Researcher: The target is CRISPR type III-B/RAMP module-associated protein Cmr5.

Target sequence: MKKALELVSSLEGENEEVKNIYGGLCHNFPILVRQSGLCQALAFSADKAKAKERPSKEEKARSKAHQLLLKHVGEILGVKNPLEAVQQTDAIGYMHQTRRVLSTWVYFKRFAASVLGVHTGGRDEG

Starting minibinder: SSEEEDAREFRELLRKFRSFNERIWSAFERGSLPKVKKTFRKELRKLRKEIKKFEKKVKKPFSPYLPLMLRELRKYSALR

Predicted starting complex, target first:
Amino acid sequence: MKKALELVSSLEGENEEVKNIYGGLCHNFPILVRQSGLCQALAFSADKAKAKERPSKEEKARSKAHQLLLKHVGEILGVKNPLEAVQQTDAIGYMHQTRRVLSTWVYFKRFAASVLGVHTGGRDEG
Amino acid sequence: SSEEEDAREFRELLRKFRSFNERIWSAFERGSLPKVKKTFRKELRKLRKEIKKFEKKVKKPFSPYLPLMLRELRKYSALR
Repeated sequence: MKKALELVSSLEGENEEVKNIYGGLCHNFPILVRQSGLCQALAFSADKAKAKERPSKEEKARSKAHQLLLKHVGEILGVKNPLEAVQQTDAIGYMHQTRRVLSTWVYFKRFAASVLGVHTGGRDEG
Repeated sequence: SSEEEDAREFRELLRKFRSFNERIWSAFERGSLPKVKKTFRKELRKLRKEIKKFEKKVKKPFSPYLPLMLRELRKYSALR
């Protein structure tokens, strides 16, 4: 909870495009986790976070937003690399990691809206 | 073509997989792991068999999501 506020607040200095993309990711990430599983959601972001050879401005901002998402999930799980961590855990641990991420991410989504002033895609905010 | 048919079959499997995950996670929010496993055991086995059959039919690397779908379902299968 306190950590989520600190992490989201750290994005206040980022350019507007990074903040807007991150807000959208905050909305979409828990949906992807529920539809595809935590491991696939993290793998998607890891792929998007990869540096491209000559990225456009938008591609740089999107990569940065995914890097920040991965960093924040790592903080929730107490690990450096969340994708590696979830791949290495047993089935019971994986289910609890996933529930921890989903329950904690509610605060990231909320703070993205309140602190950064970005829309998180809105359908489930009420 | 055979490639179009494979893509169509993959999208159907992906839809089934996503629906299954949404339902299992909704159930886990309200219940224990043993209860969730009991409720979804037959569907999990069937879906896993369908995806494995598709994986054997198509060439590696048809989609990076194929091994990830199986890995996810394998974790659910390991629940007692």

All structures and binding outcomes here are computed, not measured.

What about lysine in place of binder Arg18, which rests on target Gln35, and tryptophan in place of Lys75, which hydrogen-bonds to the target backbone at Val86 and Thr89?

Modeller: This mutant is predicted to be neutral, so the starting design remains the running best. Lys18 still touches Gln35. Trp75 gives up the hydrogen bonds but lies against target Cys39, Gln87, Ala91 and Tyr94, perhaps an even trade.

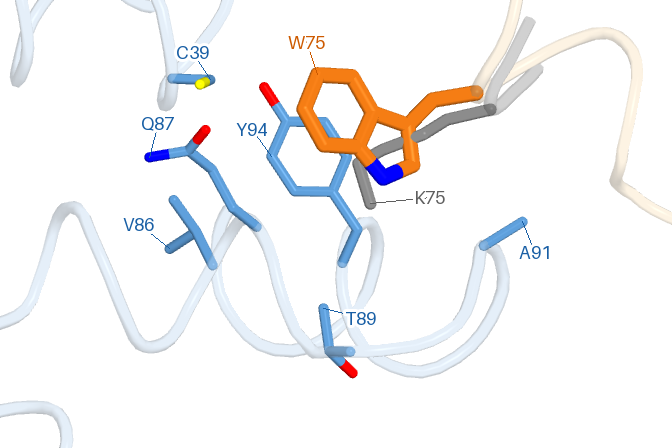
Tryptophan in place of Lys75 near target Val86 and Tyr94, with the old side chain gray, the new orange and target residues blue. Dashes in these pictures mark polar contacts in a single prediction; only those that persist from model to model count as bonds in the text.

Researcher: And threonine in place of Asn21, which bonds to target Gln35's backbone, with glutamate in place of Met69, which grazes target Gln40?

Modeller: It ranks worse, with no reliable binding arrangement. Short, branched threonine may not reach that backbone, though either edit could be responsible.

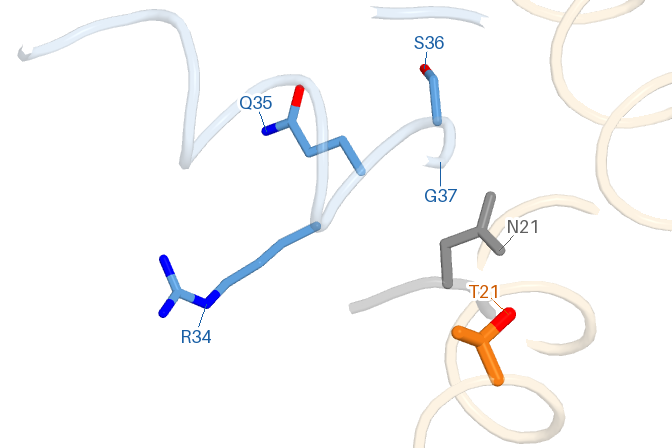
Threonine in place of Asn21, near target Gln35 and Ser36.

Researcher: Take serine in place of Trp25, tyrosine in place of Leu33 and leucine in place of Tyr65. Trp25 and Leu33 both touch target Met95, while Tyr65 brushes target Gln40.

Modeller: The calculation disfavors this mutant and cannot place it with confidence. Removing the large tryptophan ring from a hydrophobic patch is one plausible cause.

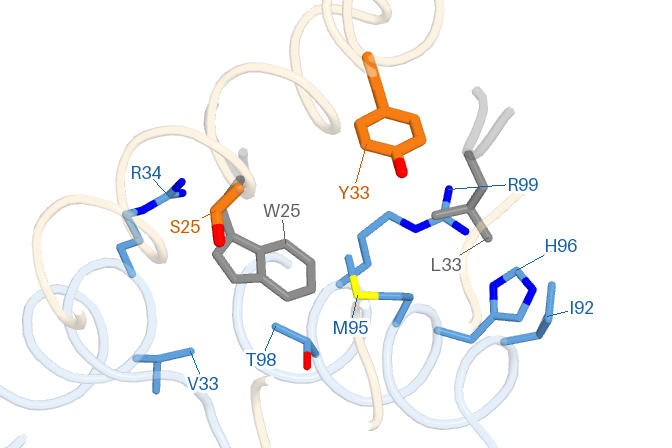
Serine in place of Trp25 and tyrosine in place of Leu33, around target Met95.

Researcher: What of tyrosine in place of Phe28, which sits against target Met95, His96 and Arg99, with serine in place of Glu72, which hydrogen-bonds to target Tyr94?

Modeller: They are predicted to weaken binding, and the docking is uncertain. Serine may be too short to reach Tyr94.

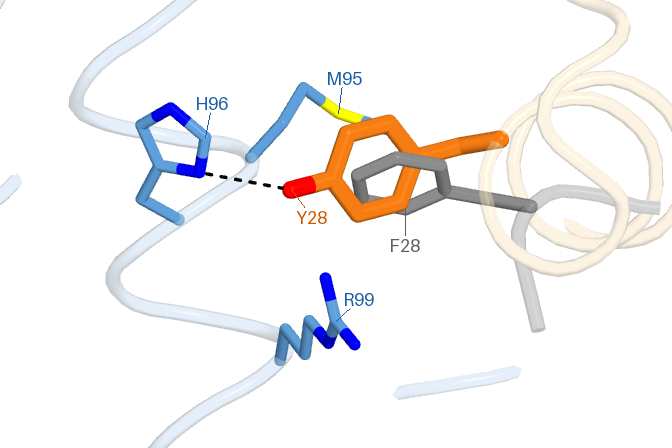
Tyrosine in place of Phe28, beside target Met95, His96 and Arg99.

Researcher: How about asparagine in place of Arg18, target Gln35's neighbor, and alanine in place of Ser19, which has no lasting target contact?

Modeller: The pair is predicted to be deleterious, leaving no dependable model of the complex. Asparagine is short and a poor helix former, which might matter in this first helix.

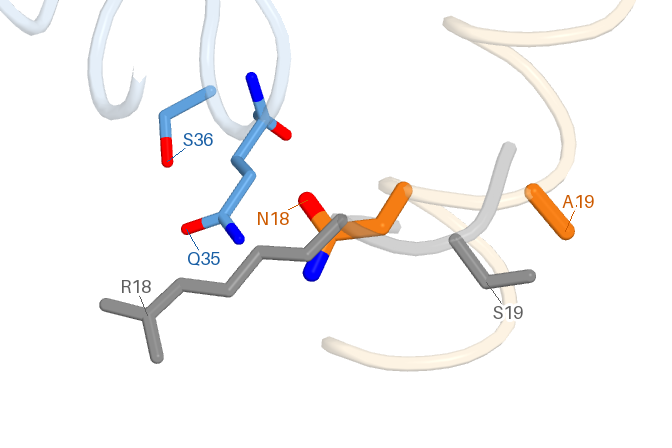
Asparagine in place of Arg18 and alanine in place of Ser19, near target Gln35.

Researcher: Consider lysine in place of Pro64, which lacks a steady partner, and tyrosine in place of Lys75, the residue bonded to target Val86 and Thr89.

Modeller: This ranks better and becomes the running best. Tyr75 keeps the Val86 bond and lies against target Ala91 and Tyr94, while binder Arg71 gains a bond to target Gln87. Lys64 finds no steady contact here, but replacing proline may help the third helix, so either edit could contribute.

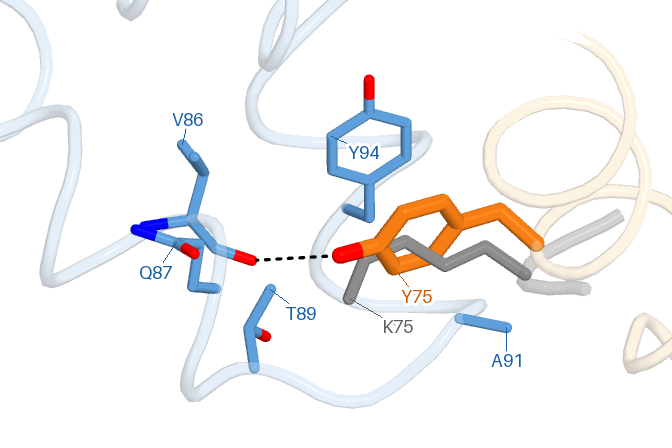
Tyrosine in place of Lys75, near target Val86, Ala91 and Tyr94.

Researcher: Now serine in place of Glu22, tyrosine in place of Phe28 and phenylalanine in place of Glu72? The old residues meet target Arg34 and Gln35, Met95 and Arg99, and Ser36 and Tyr94, respectively.

Modeller: They are predicted to destabilize the complex greatly, and no trustworthy arrangement emerges. Phenylalanine cannot reproduce the hydrogen bond to Tyr94, which may be part of it.

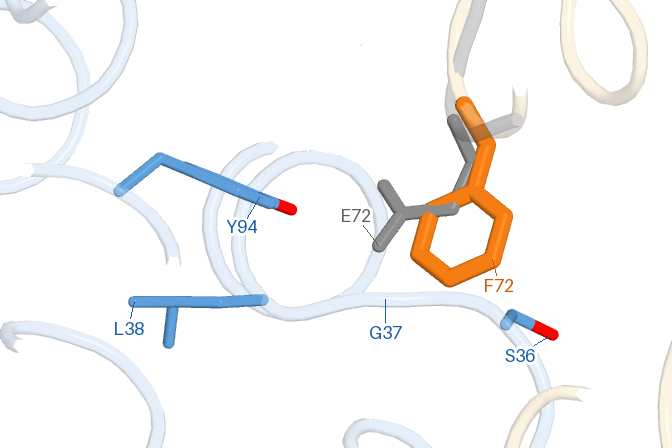
Phenylalanine in place of Glu72, laid onto the earlier design's pose near target Gly37 and Tyr94.

Researcher: What about histidine in place of Asn21, bonded to target Gln35, and glutamine in place of Glu72, bonded to target Tyr94?

Modeller: The calculation strongly favors this mutant, the new running best. His21 hydrogen-bonds to the target backbone at Val33, Arg34 and Gly37. Gln72 keeps Tyr94 and adds bonds to target Gln40 and the Ser36 backbone. Unlike glutamate, glutamine can donate hydrogen bonds, which probably suits this site, though the edits' shares cannot be separated.

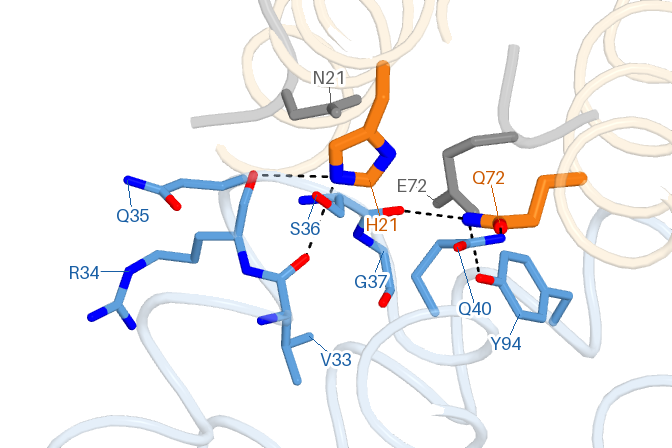
Glutamine in place of Glu72 and histidine in place of Asn21, around target Arg34, Ser36, Gly37 and Tyr94.

Researcher: And aspartate in place of Glu22, which touches target Gln35, with histidine in place of Tyr75, now bonded to the target backbone at Val86, Gln87 and Thr89?

Modeller: That ranks far worse, with the binder's position unresolved. Both side chains are shorter and may fall short of their partners.

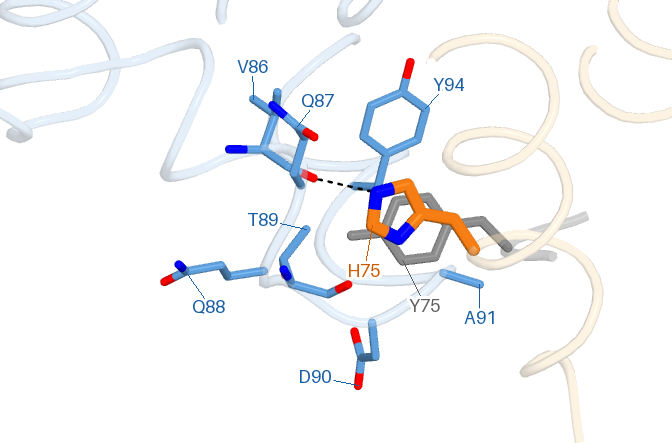
Histidine in place of Tyr75, near target Val86, Gln87 and Thr89.

Researcher: Suppose we have phenylalanine in place of that same Tyr75, and histidine in place of Tyr65, which now lies on target Ala43 and Phe44.

Modeller: Binding is predicted to weaken sharply, and the modelled placement is unreliable. Phenylalanine lacks the hydroxyl that probably bonds to the target backbone, but His65 could also contribute.

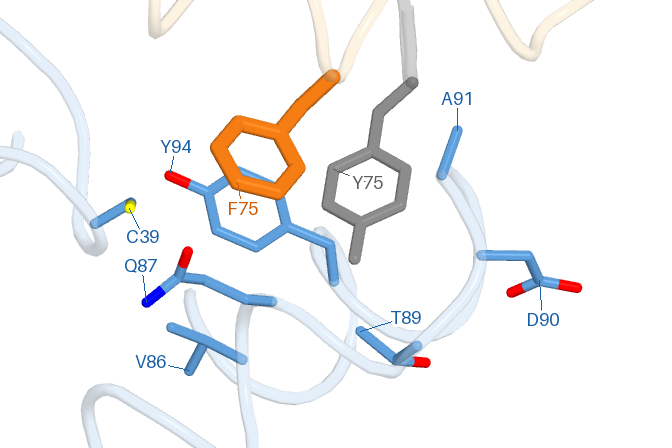
Phenylalanine in place of Tyr75, near target Val86, Thr89 and Tyr94.

Researcher: What of glutamine in place of Arg18, glutamine in place of Arg48 and leucine in place of Arg71? Arg18 now bonds to target Ser36, Arg48 has no steady contact, and Arg71 skims target Gln87.

Modeller: These edits are predicted to be beneficial and carry forward into the running best. Gln18 keeps the Ser36 bond and also touches target Gln35, while Gln48 stays off the interface. Leu71 settles against Gln87, although binder Tyr75 loses its bond there. Closer packing may explain the gain.

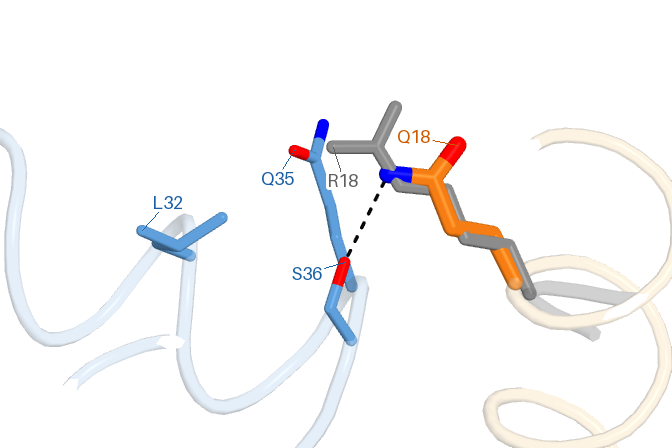
Glutamine in place of Arg18, beside target Gln35 and Ser36.

Researcher: How about serine in place of His21, methionine in place of Glu22 and methionine in place of Leu71? They touch the target's Val33 to Gly37 stretch, Gln35 and Gln87, respectively.

Modeller: This mutant is strongly disfavored by the calculation. Ser21 bonds to the Arg34 and Gln35 backbone but loses Val33 and Gly37. Met22 stays on Gln35, and Met71 shifts to target Cys39. The reduced reach at position 21 is a likely contributor.

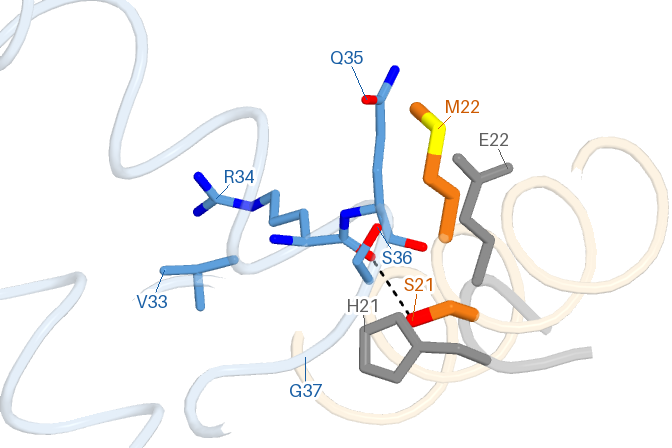
Serine in place of His21 and methionine in place of Glu22, along target Val33 to Gly37.

Researcher: Then methionine in place of Gln72, glutamate in place of Ala78 and lysine in place of Leu79? Gln72 bonds to target Ser36, Gln40 and Tyr94, Ala78 grazes target Ala91, and Leu79 covers target Ala91, Ile92 and Met95.

Modeller: It ranks worse. Met72 fills the site without hydrogen bonds, Glu78 touches Ala91, and Lys79 leaves the hydrophobic patch. Binder His21 also loses its Val33 and Gly37 bonds. Both polar and nonpolar losses probably count.

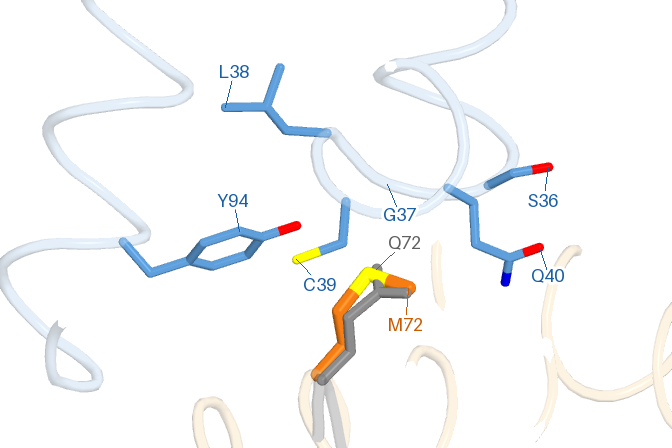
Methionine in place of Gln72, among target Ser36, Gln40 and Tyr94.

Researcher: Take arginine in place of that Gln72, isoleucine in place of that Leu79, and asparagine in place of Lys64, which now forms a salt bridge with target Asp47.

Modeller: The mutant is predicted to be highly deleterious, with no convincing docked structure. Arginine may crowd glutamine's site, and asparagine cannot form the salt bridge.

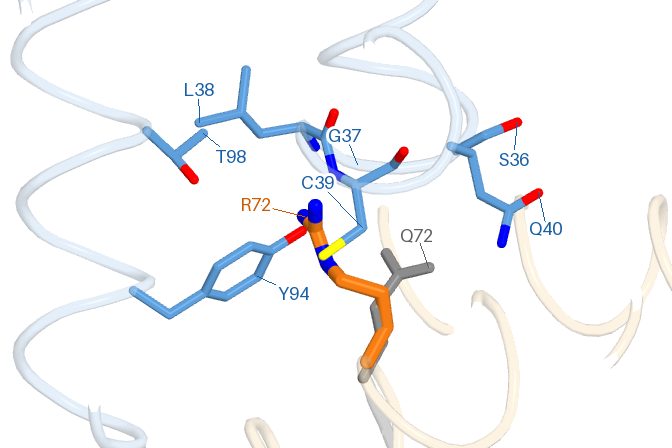
Arginine in place of Gln72, laid onto the earlier design's pose near target Ser36, Gln40 and Tyr94.

Researcher: What about glutamine in place of Glu22, threonine in place of Tyr65 and lysine in place of Tyr75? These meet target Gln35, Ala43 and Phe44, and the Val86 and Thr89 backbone, respectively.

Modeller: The effect is predicted to be neutral, so the running best stands. Gln22 adds a bond to Gln35's backbone, Thr65 loses the Ala43 and Phe44 packing, and Lys75 bonds to Val86, Gln87 and Thr89. Gains may offset losses, and position 75 apparently does not require a ring.

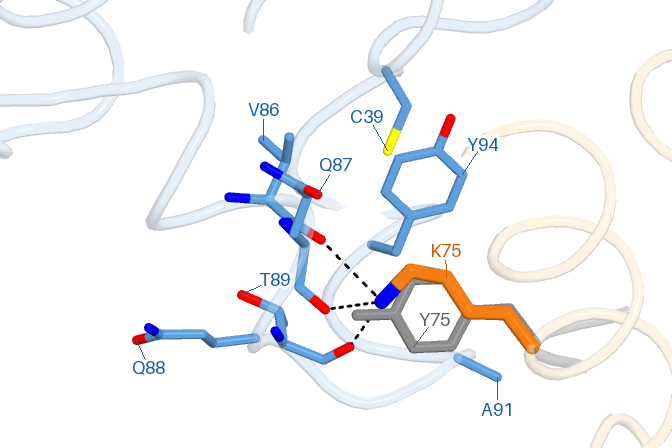
Lysine in place of Tyr75, near target Val86, Gln87 and Thr89.

Researcher: And tyrosine in place of Phe28, against target Met95 and Arg99, with glutamate in place of Lys35, which has no steady target contact?

Modeller: It ranks about the same and is not carried forward. Tyr28 keeps those contacts, and binder Glu35 makes no lasting ones. This suggests the earlier Tyr28 mutants suffered from their other edits, although the background differs.

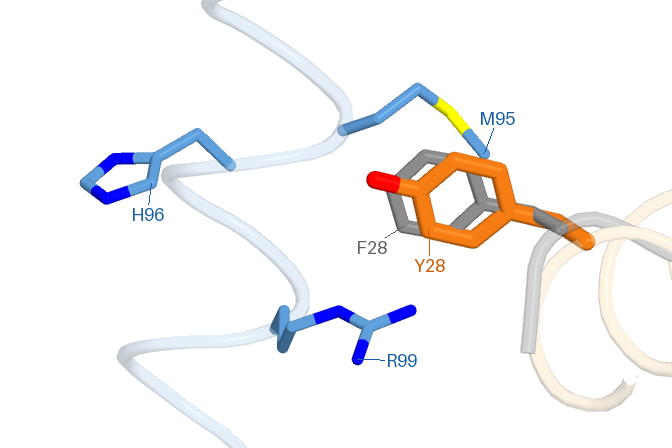
Tyrosine in place of Phe28, beside target Met95 and Arg99.

Researcher: Consider tyrosine in place of His21, tyrosine in place of Trp25 and methionine in place of Tyr75. His21 and Tyr75 bond to the target backbone, and Trp25 covers target Met95, Thr98, Arg99 and Leu102.

Modeller: This is predicted to destabilize the complex severely. Tyr21 and Met75 still touch the target but make no backbone bonds, and Tyr25 retains only Thr98 and Leu102. Any of these losses could matter.

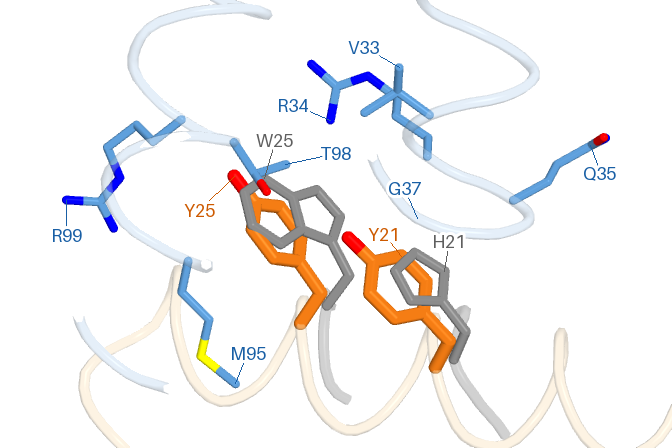
Tyrosine in place of both His21 and Trp25, near target Arg34, Gly37, Met95 and Thr98.

Researcher: Which design is best overall?

Modeller: The one carrying Gln18, His21, Gln48, Lys64, Leu71, Gln72 and Tyr75. It ranks far better than the start, with a confidently predicted interface.

Final sequence: SSEEEDAREFRELLRKFQSFHERIWSAFERGSLPKVKKTFRKELRKLQKEIKKFEKKVKKPFSKYLPLMLLQLRYYSALR

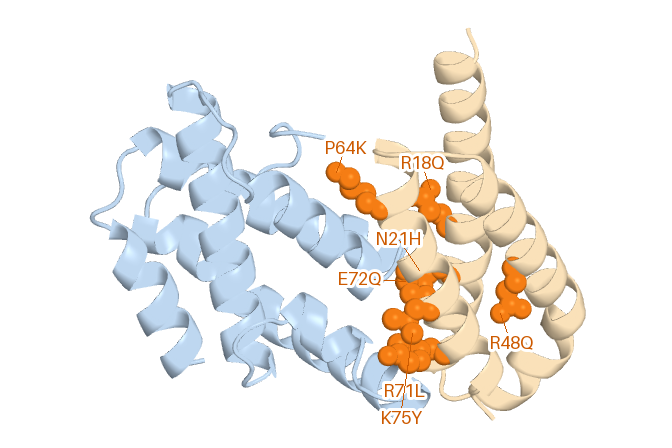
The final complex, with the target pale blue, the binder pale orange and side chains that differ from the start as orange spheres.

Researcher: What does this target want from a binder?

Modeller: The predictions favor hydrogen bonds to its exposed backbone, flanked by hydrophobic packing. Binder His21 serves target Val33 to Gly37, Gln72 links target Ser36, Gln40 and Tyr94, and tyrosine or lysine at 75 reaches target Val86 and Thr89. Around target Met95, they favor Trp25, phenylalanine or tyrosine at 28, and Leu79. Gln18, Lys64 and Leu71 add contacts at the edges.

They disfavor shortening position 21 or making it tyrosine, shrinking Trp25, charging Leu79, and removing hydrogen bonding at 72. Since every mutant combines edits, each preference is an inference.